Edits to a minibinder against bacterial ubiquinol-cytochrome c reductase

The target is bacterial ubiquinol-cytochrome c reductase, possibly a single domain of it: MRHWLVKTEPDAFSLDDLRRESPALWDGVRNYQARNFLREMQLGDVVLIQHSSCKVTAVVGLAVVSELALPDPTASDPEHKGFDPRQVADIDADKPPRWVAPRLSYLRPLRTTLPIARLKARPELADSHLVRRARLSVMPLSESEAACIASLAGDTLLP

The starting minibinder: MEELERELRFLERIYRLLEEYPSNPAAYYDILEEAEEYEREMRRRGLRISPEARAIIYQLPGFKDNEEQRRDLMEEIRRIIRRLRREL

Predicted complex (target, then binder):
Amino acid sequence: MRHWLVKTEPDAFSLDDLRRESPALWDGVRNYQARNFLREMQLGDVVLIQHSSCKVTAVVGLAVVSELALPDPTASDPEHKGFDPRQVADIDADKPPRWVAPRLSYLRPLRTTLPIARLKARPELADSHLVRRARLSVMPLSESEAACIASLAGDTLLP
Amino acid sequence: MEELERELRFLERIYRLLEEYPSNPAAYYDILEEAEEYEREMRRRGLRISPEARAIIYQLPGFKDNEEQRRDLMEEIRRIIRRLRREL
Repeated sequence: MRHWLVKTEPDAFSLDDLRRESPALWDGVRNYQARNFLREMQLGDVVLIQHSSCKVTAVVGLAVVSELALPDPTASDPEHKGFDPRQVADIDADKPPRWVAPRLSYLRPLRTTLPIARLKARPELADSHLVRRARLSVMPLSESEAACIASLAGDTLLP
Repeated sequence: MEELERELRFLERIYRLLEEYPSNPAAYYDILEEAEEYEREMRRRGLRISPEARAIIYQLPGFKDNEEQRRDLMEEIRRIIRRLRREL
């Protein structure tokens, strides 16, 4: 079992939206590194949900990977802002889909909401993607990084 | 015709900035600004942005420190430029 962190804008899709729609397709990812991380996720992996691009950016809750990454349907939808004509062409040519989306199931809110500023102050996280990669929306957490977050939140980060 | 000519000029400008980026990282912010200006101008004129240009604009923020994505965007932009030059 691995730990991951994903970012979402709460005005677009909040933790409460995830709870109501669970299991939810985690679609719309258009960064190659984030997409590669989505492909690495396994069933039962725990995903930390971060609210971003809002007044207080924070880790707010937990989800689990309940379906492995499938072709992202928003990439094939001409009416979606994330439409990519190459996705349709790749699928028509029987190539692997360029963009993918796993399904995440809501688990619970974090025991203590953790503002990102608190996490960025921790030396244990200084080399993490969380601190180093501001534009990355999907990232793994090492065991030590997950343990640091668990300690700060008073939460086991377990299903 | 105006939509195609504006798309060509925009993509040529983005291509040059993507090409410059390894030697000038500040080009990243110029790229984002160019894309925002293009979107504003096309909206102001009531002109449509093509699906291909829309996909590129949507993916531009992700190229920072991601050489694979930078090269992929450059290759796609070149393909579109060649097509547009034939049509114009």

Every structure and outcome described here comes from computational prediction, and none was measured.

The binder with Y28→R was predicted to be a weaker hit than the starting design. Y28, in the binder's helix 2, had hydrogen-bonded to the target's R135, and the mutant could not be placed on the target with confidence. Putting one arginine next to another probably traded that hydrogen bond for repulsion.

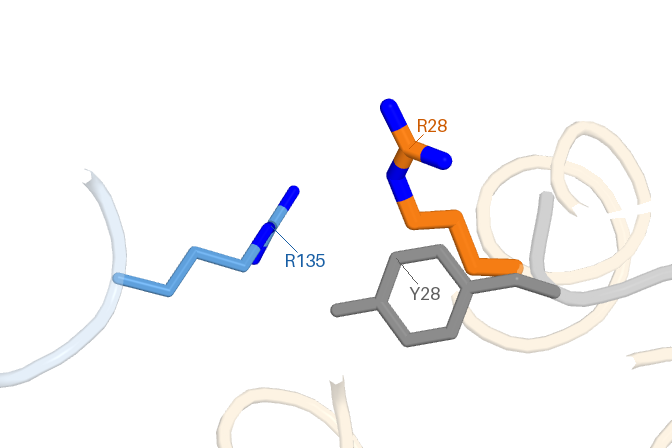
Y28→R beside the target's R135, with the old side chain gray, the new one orange and the target's residues blue. These views use one predicted model apiece and draw its polar contacts as dashes; the text follows the consensus of the predictions, so the two can differ.

Following P61→M, the complex showed impaired binding in the prediction. P61, in helix 3, had only grazed the target's R135, and no reliable pose emerged with methionine. So light a contact hardly explains the loss, though proline may have mattered for the local shape of the backbone.

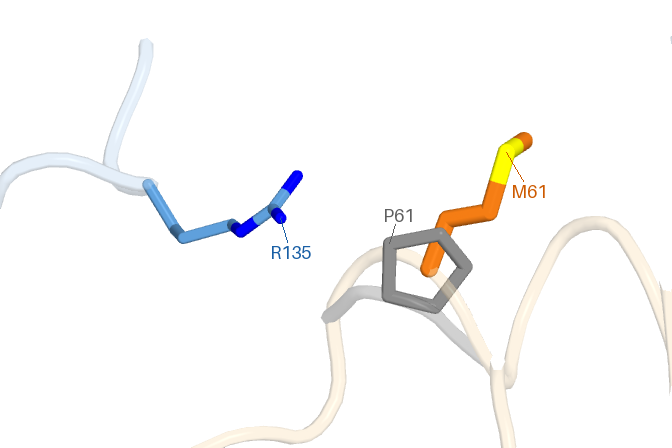
P61→M near the target's R135, with the mutant laid onto the earlier pose.

The model suggested that L32→F greatly hindered recognition of the target. The binder's L32, in helix 2, was also at the very edge of the target's R135, and the mutant's docking was uncertain. The bulkier ring may have disturbed the packing of the binder's own helices, but the contacts alone give no answer.

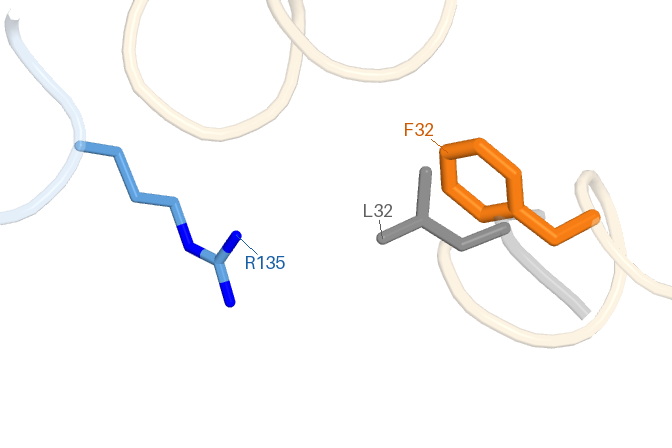
L32→F near the target's R135.

The mutant bearing E68→D was predicted to underperform the working design, still the starting sequence, by a wide margin. E68, in helix 4, had rested against the target's Y32, and with aspartate the model found no convincing arrangement. The charge was unchanged, so the likely loss was the extra methylene that let glutamate reach along the aromatic ring.

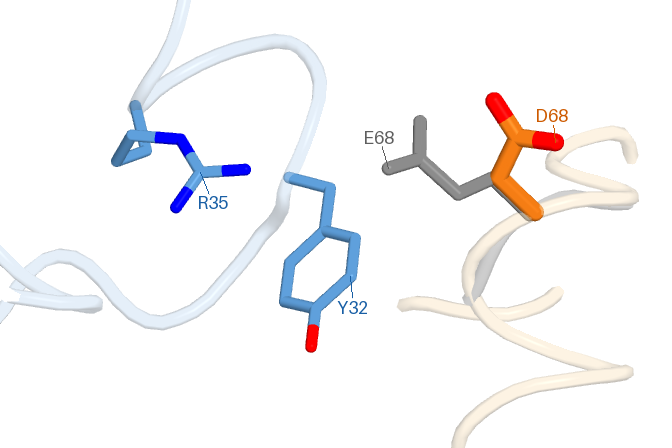
E68→D with the target's Y32 and R35, the mutant laid onto the earlier pose.

Once Y58→H was introduced, the design became a weaker binder in the prediction. Y58, in helix 3, had lain against the target's R30, K81 and G82, and the mutant had no well-defined pose. A tyrosine ring suits the long stems of arginine and lysine and the exposed backbone at a glycine. The smaller, more polar histidine probably covered that surface less well.

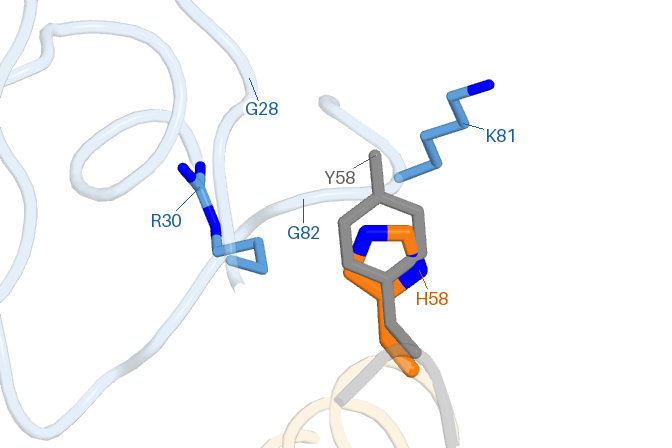
Y58→H among the target's G28, R30, K81 and G82.

With Q59→I, the binder was computed to be a much weaker hit than the working design. Q59, in helix 3, had hydrogen-bonded to the target's D84 and R86, and without it the placement became unreliable. An isoleucine side chain can neither donate nor accept a hydrogen bond, so it presumably left both charged groups without their partner.

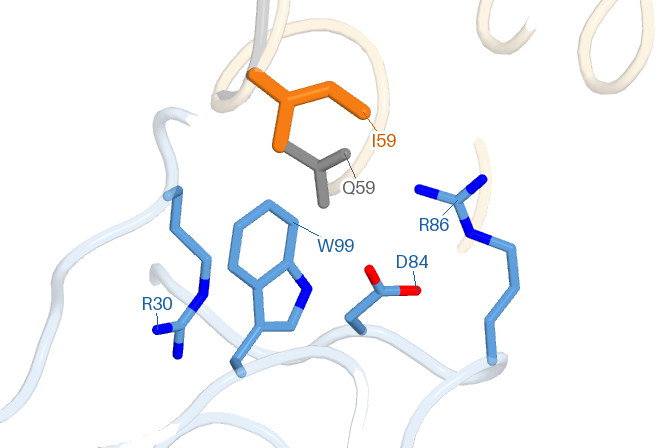
Q59→I with the target's R30, D84, R86 and W99, the mutant laid onto the earlier pose.

After Q59→K, the modelled complex showed severely impaired binding. Again there was no trustworthy pose. Lysine could in principle pair with the target's D84, but it would bring a positive charge up against R86. Together, the two mutants suggested that this position needs a neutral amide, able to donate to the acid and accept from the arginine.

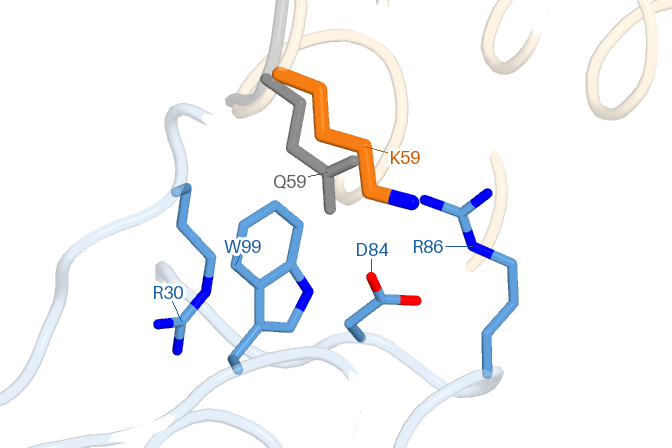
Q59→K with the target's R30, D84, R86 and W99, the mutant laid onto the earlier pose.

The prediction was that G62→H greatly enhanced recognition of the target. G62, in helix 3, had offered only a backbone hydrogen bond to the target's N31. Histidine replaced that with packing against both R30 and N31. Its flat, polar ring plausibly filled space that glycine had left empty along this target loop, which would outweigh the lost bond. This mutant became the working design.

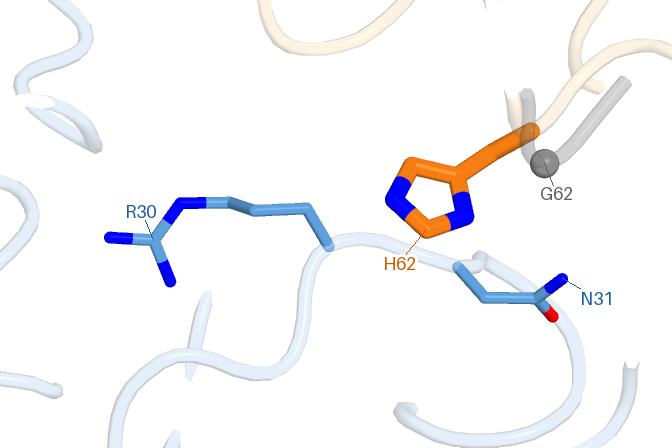
G62→H against the target's R30 and N31.

The binder bearing P51→Y performed much like the working design in the calculation. P51, in helix 3, sat against the target's F83, and tyrosine kept that contact while also reaching the target's P78. The added contact brought no evident benefit, perhaps because proline already did what was needed there. The edit was not kept.

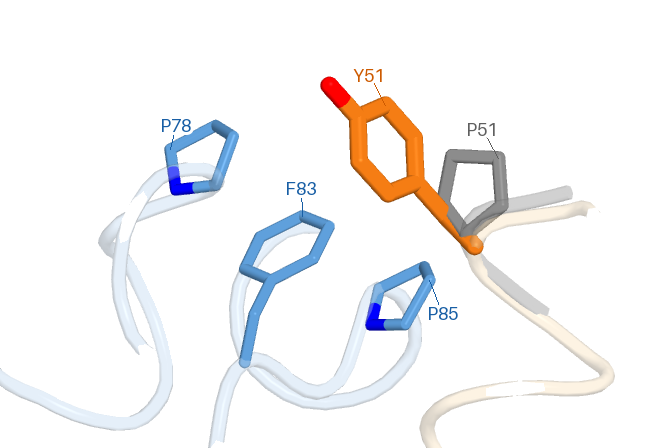
P51→Y beside the target's P78, F83 and P85.

With Q69→G in place, the design was expected to be a far weaker binder. Q69, in helix 4, had hydrogen-bonded to the backbone of the target's R30 and Y32 and had also packed against Y32. The mutant could not be docked with any certainty. Glycine removed the side chain behind those interactions, and it may have loosened the helix as well.

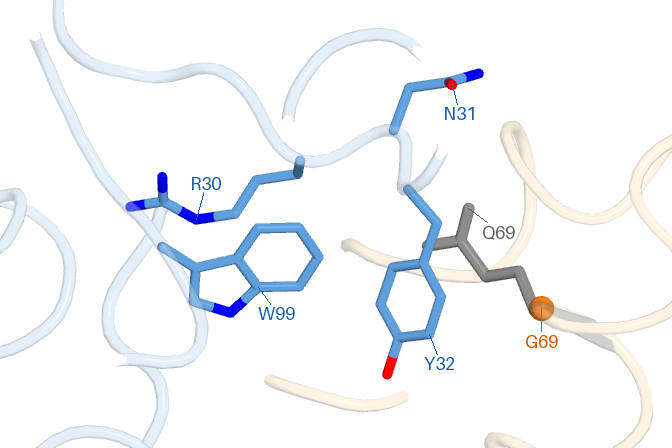
Q69→G with the target's R30, N31, Y32 and W99, the mutant laid onto the earlier pose.

The binder with K64→E was a stronger predicted hit than the working design. K64, in the loop between helices 3 and 4, had held a positive charge close to the target's R135, whereas glutamate formed a salt bridge with it. Turning repulsion into attraction was the likely source of the gain, and it fitted the earlier result with arginine at binder position 28. The edit was carried forward alongside H62.

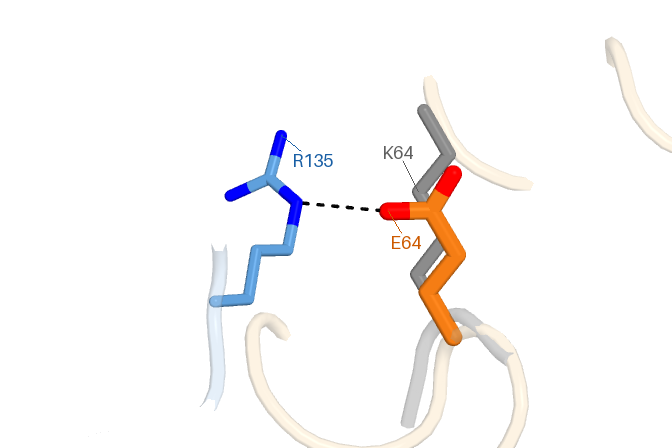
K64→E beside the target's R135.

Following E76→Y, the complex was predicted to show improved binding. E76, in helix 4, had packed against the target's R86 without forming a salt bridge. Tyrosine packed there too, and its ring may offer a broader face to the arginine. The binder's Q59 also gained a contact with the target's W99, so a small resettling of the interface could have contributed. Y76 joined H62 and E64 in the working design.

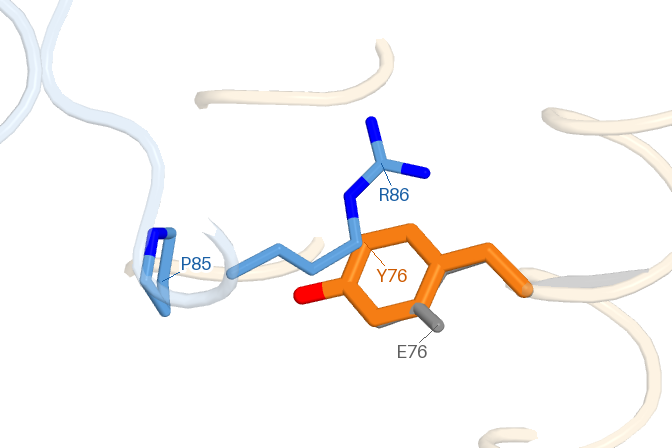
E76→Y with the target's P85 and R86.

On this background, the model suggested that P51→Y had little effect on recognition of the target. As before, tyrosine preserved the contact with the target's F83 and added one with P78. The position seemed to have room for a larger ring without rewarding it, and proline stayed.

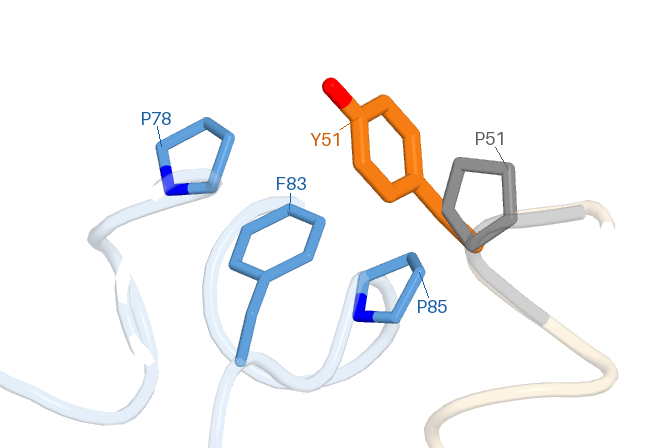
P51→Y on the updated design, beside the target's P78, F83 and P85.

The mutant bearing L73→I was predicted to perform about as well as the working design. L73, in helix 4, only brushed the target's R86, and isoleucine made no consistent contact with the target. That marginal touch apparently contributed little. Leucine was retained.

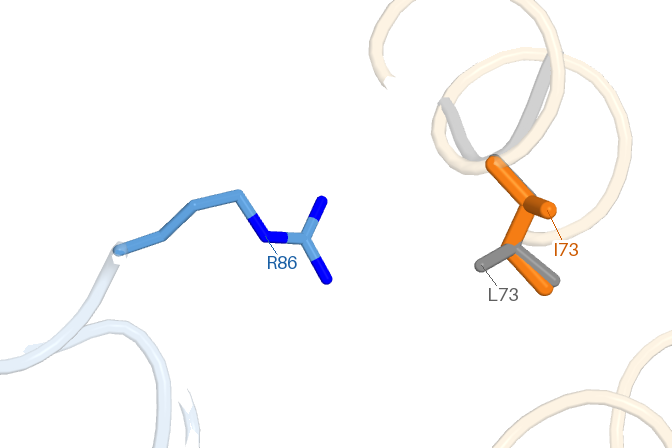
L73→I near the target's R86.

Once Y58→S was introduced, the design was modelled as a weaker binder. Tyrosine's packing against the target's R30, K81 and G82 shrank to a faint contact between serine and K81. Serine kept a hydroxyl but had no ring, and histidine had offered only a smaller ring. Both results pointed to the broad aromatic surface as what mattered, and Y58 remained.

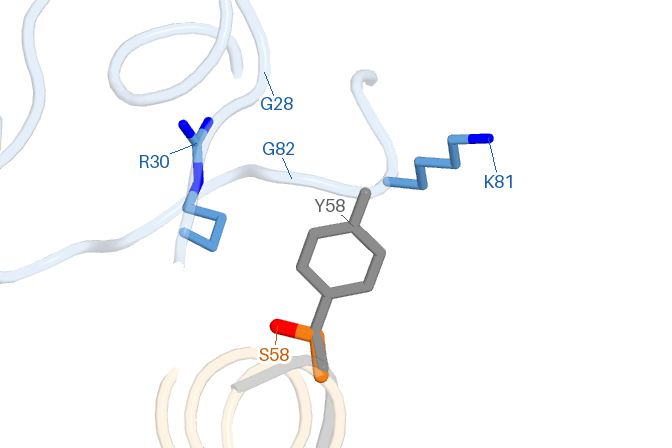
Y58→S among the target's G28, R30, K81 and G82.

With A55→V, the binder came out as a much weaker predicted hit than the working design. A55, in helix 3, fitted against the target's D84. Valine touched both D84 and P85, but the binder's P51 lost its contact with the target's F83, and Q59 lost its contact with W99. The branched side chain seems to have acted as a wedge, holding the helix off the target on either side. Alanine stayed.

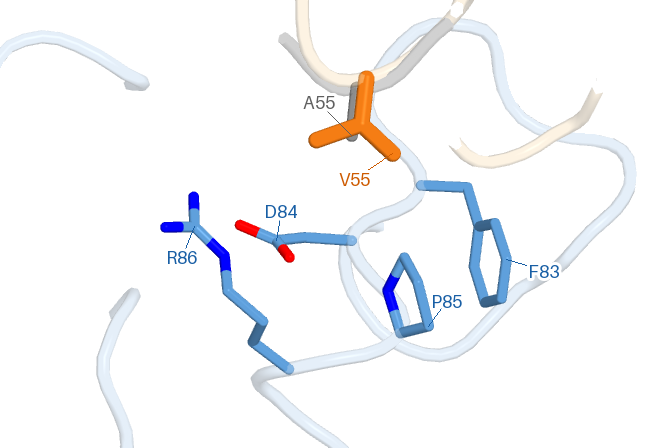
A55→V against the target's F83, D84, P85 and R86.

After E52→D, predicted binding was essentially unchanged. E52, in helix 3, lay just within reach of the target's P85, and so did aspartate. The same shortening had been costly at binder position 68, but here there was probably too little packing to lose. The edit was not adopted.

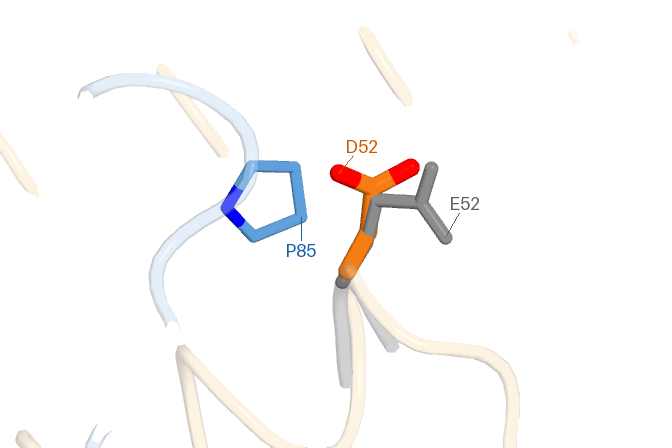
E52→D near the target's P85.

The best design overall carried G62→H + K64→E + E76→Y. It was predicted to bind far better than the starting design, and its interface was modelled with confidence.

Its sequence: MEELERELRFLERIYRLLEEYPSNPAAYYDILEEAEEYEREMRRRGLRISPEARAIIYQLPHFEDNEEQRRDLMEYIRRIIRRLRREL

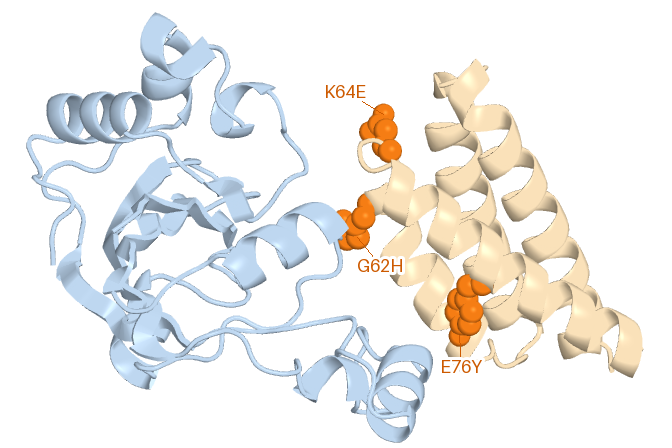
The whole final complex, with the target pale blue, the binder pale orange and the side chains that differ from the start shown as orange spheres.

The predictions favor a binder that meets this arginine-rich site with rings, amides and acids, mainly from helices 3 and 4 and the loop between them. On helix 3, they favor a large aromatic at 58 against the target's R30, K81 and G82, and glutamine at 59 to bond with D84 and R86 while touching W99. Histidine is preferred to glycine at 62, against R30 and N31. Position 55 should stay small where it meets D84, while either proline or tyrosine serves at 51 against F83.

In the binder's loop, glutamate is favored at 64 to pair with the target's R135. The neighboring D65 formed a salt bridge with R133 in the final model, though it was never varied. On helix 4, the predictions favor the full length of glutamate at 68 against the target's Y32, glutamine at 69 for the backbone of R30 and Y32, and tyrosine at 76 against R86. The binder's D72, also untested, hydrogen-bonded to the target's Y32 and formed salt bridges with R86 and R98.

The predictions argue against positive charge facing the target's R135 or R86, smaller side chains at binder positions 58, 68 and 69, loss of the amide at 59, and added bulk at 55. Conservative edits at the peripheral positions 52 and 73 made little difference. A light contact did not guarantee freedom to edit, however, since the predictions also favored keeping the binder's L32 and P61.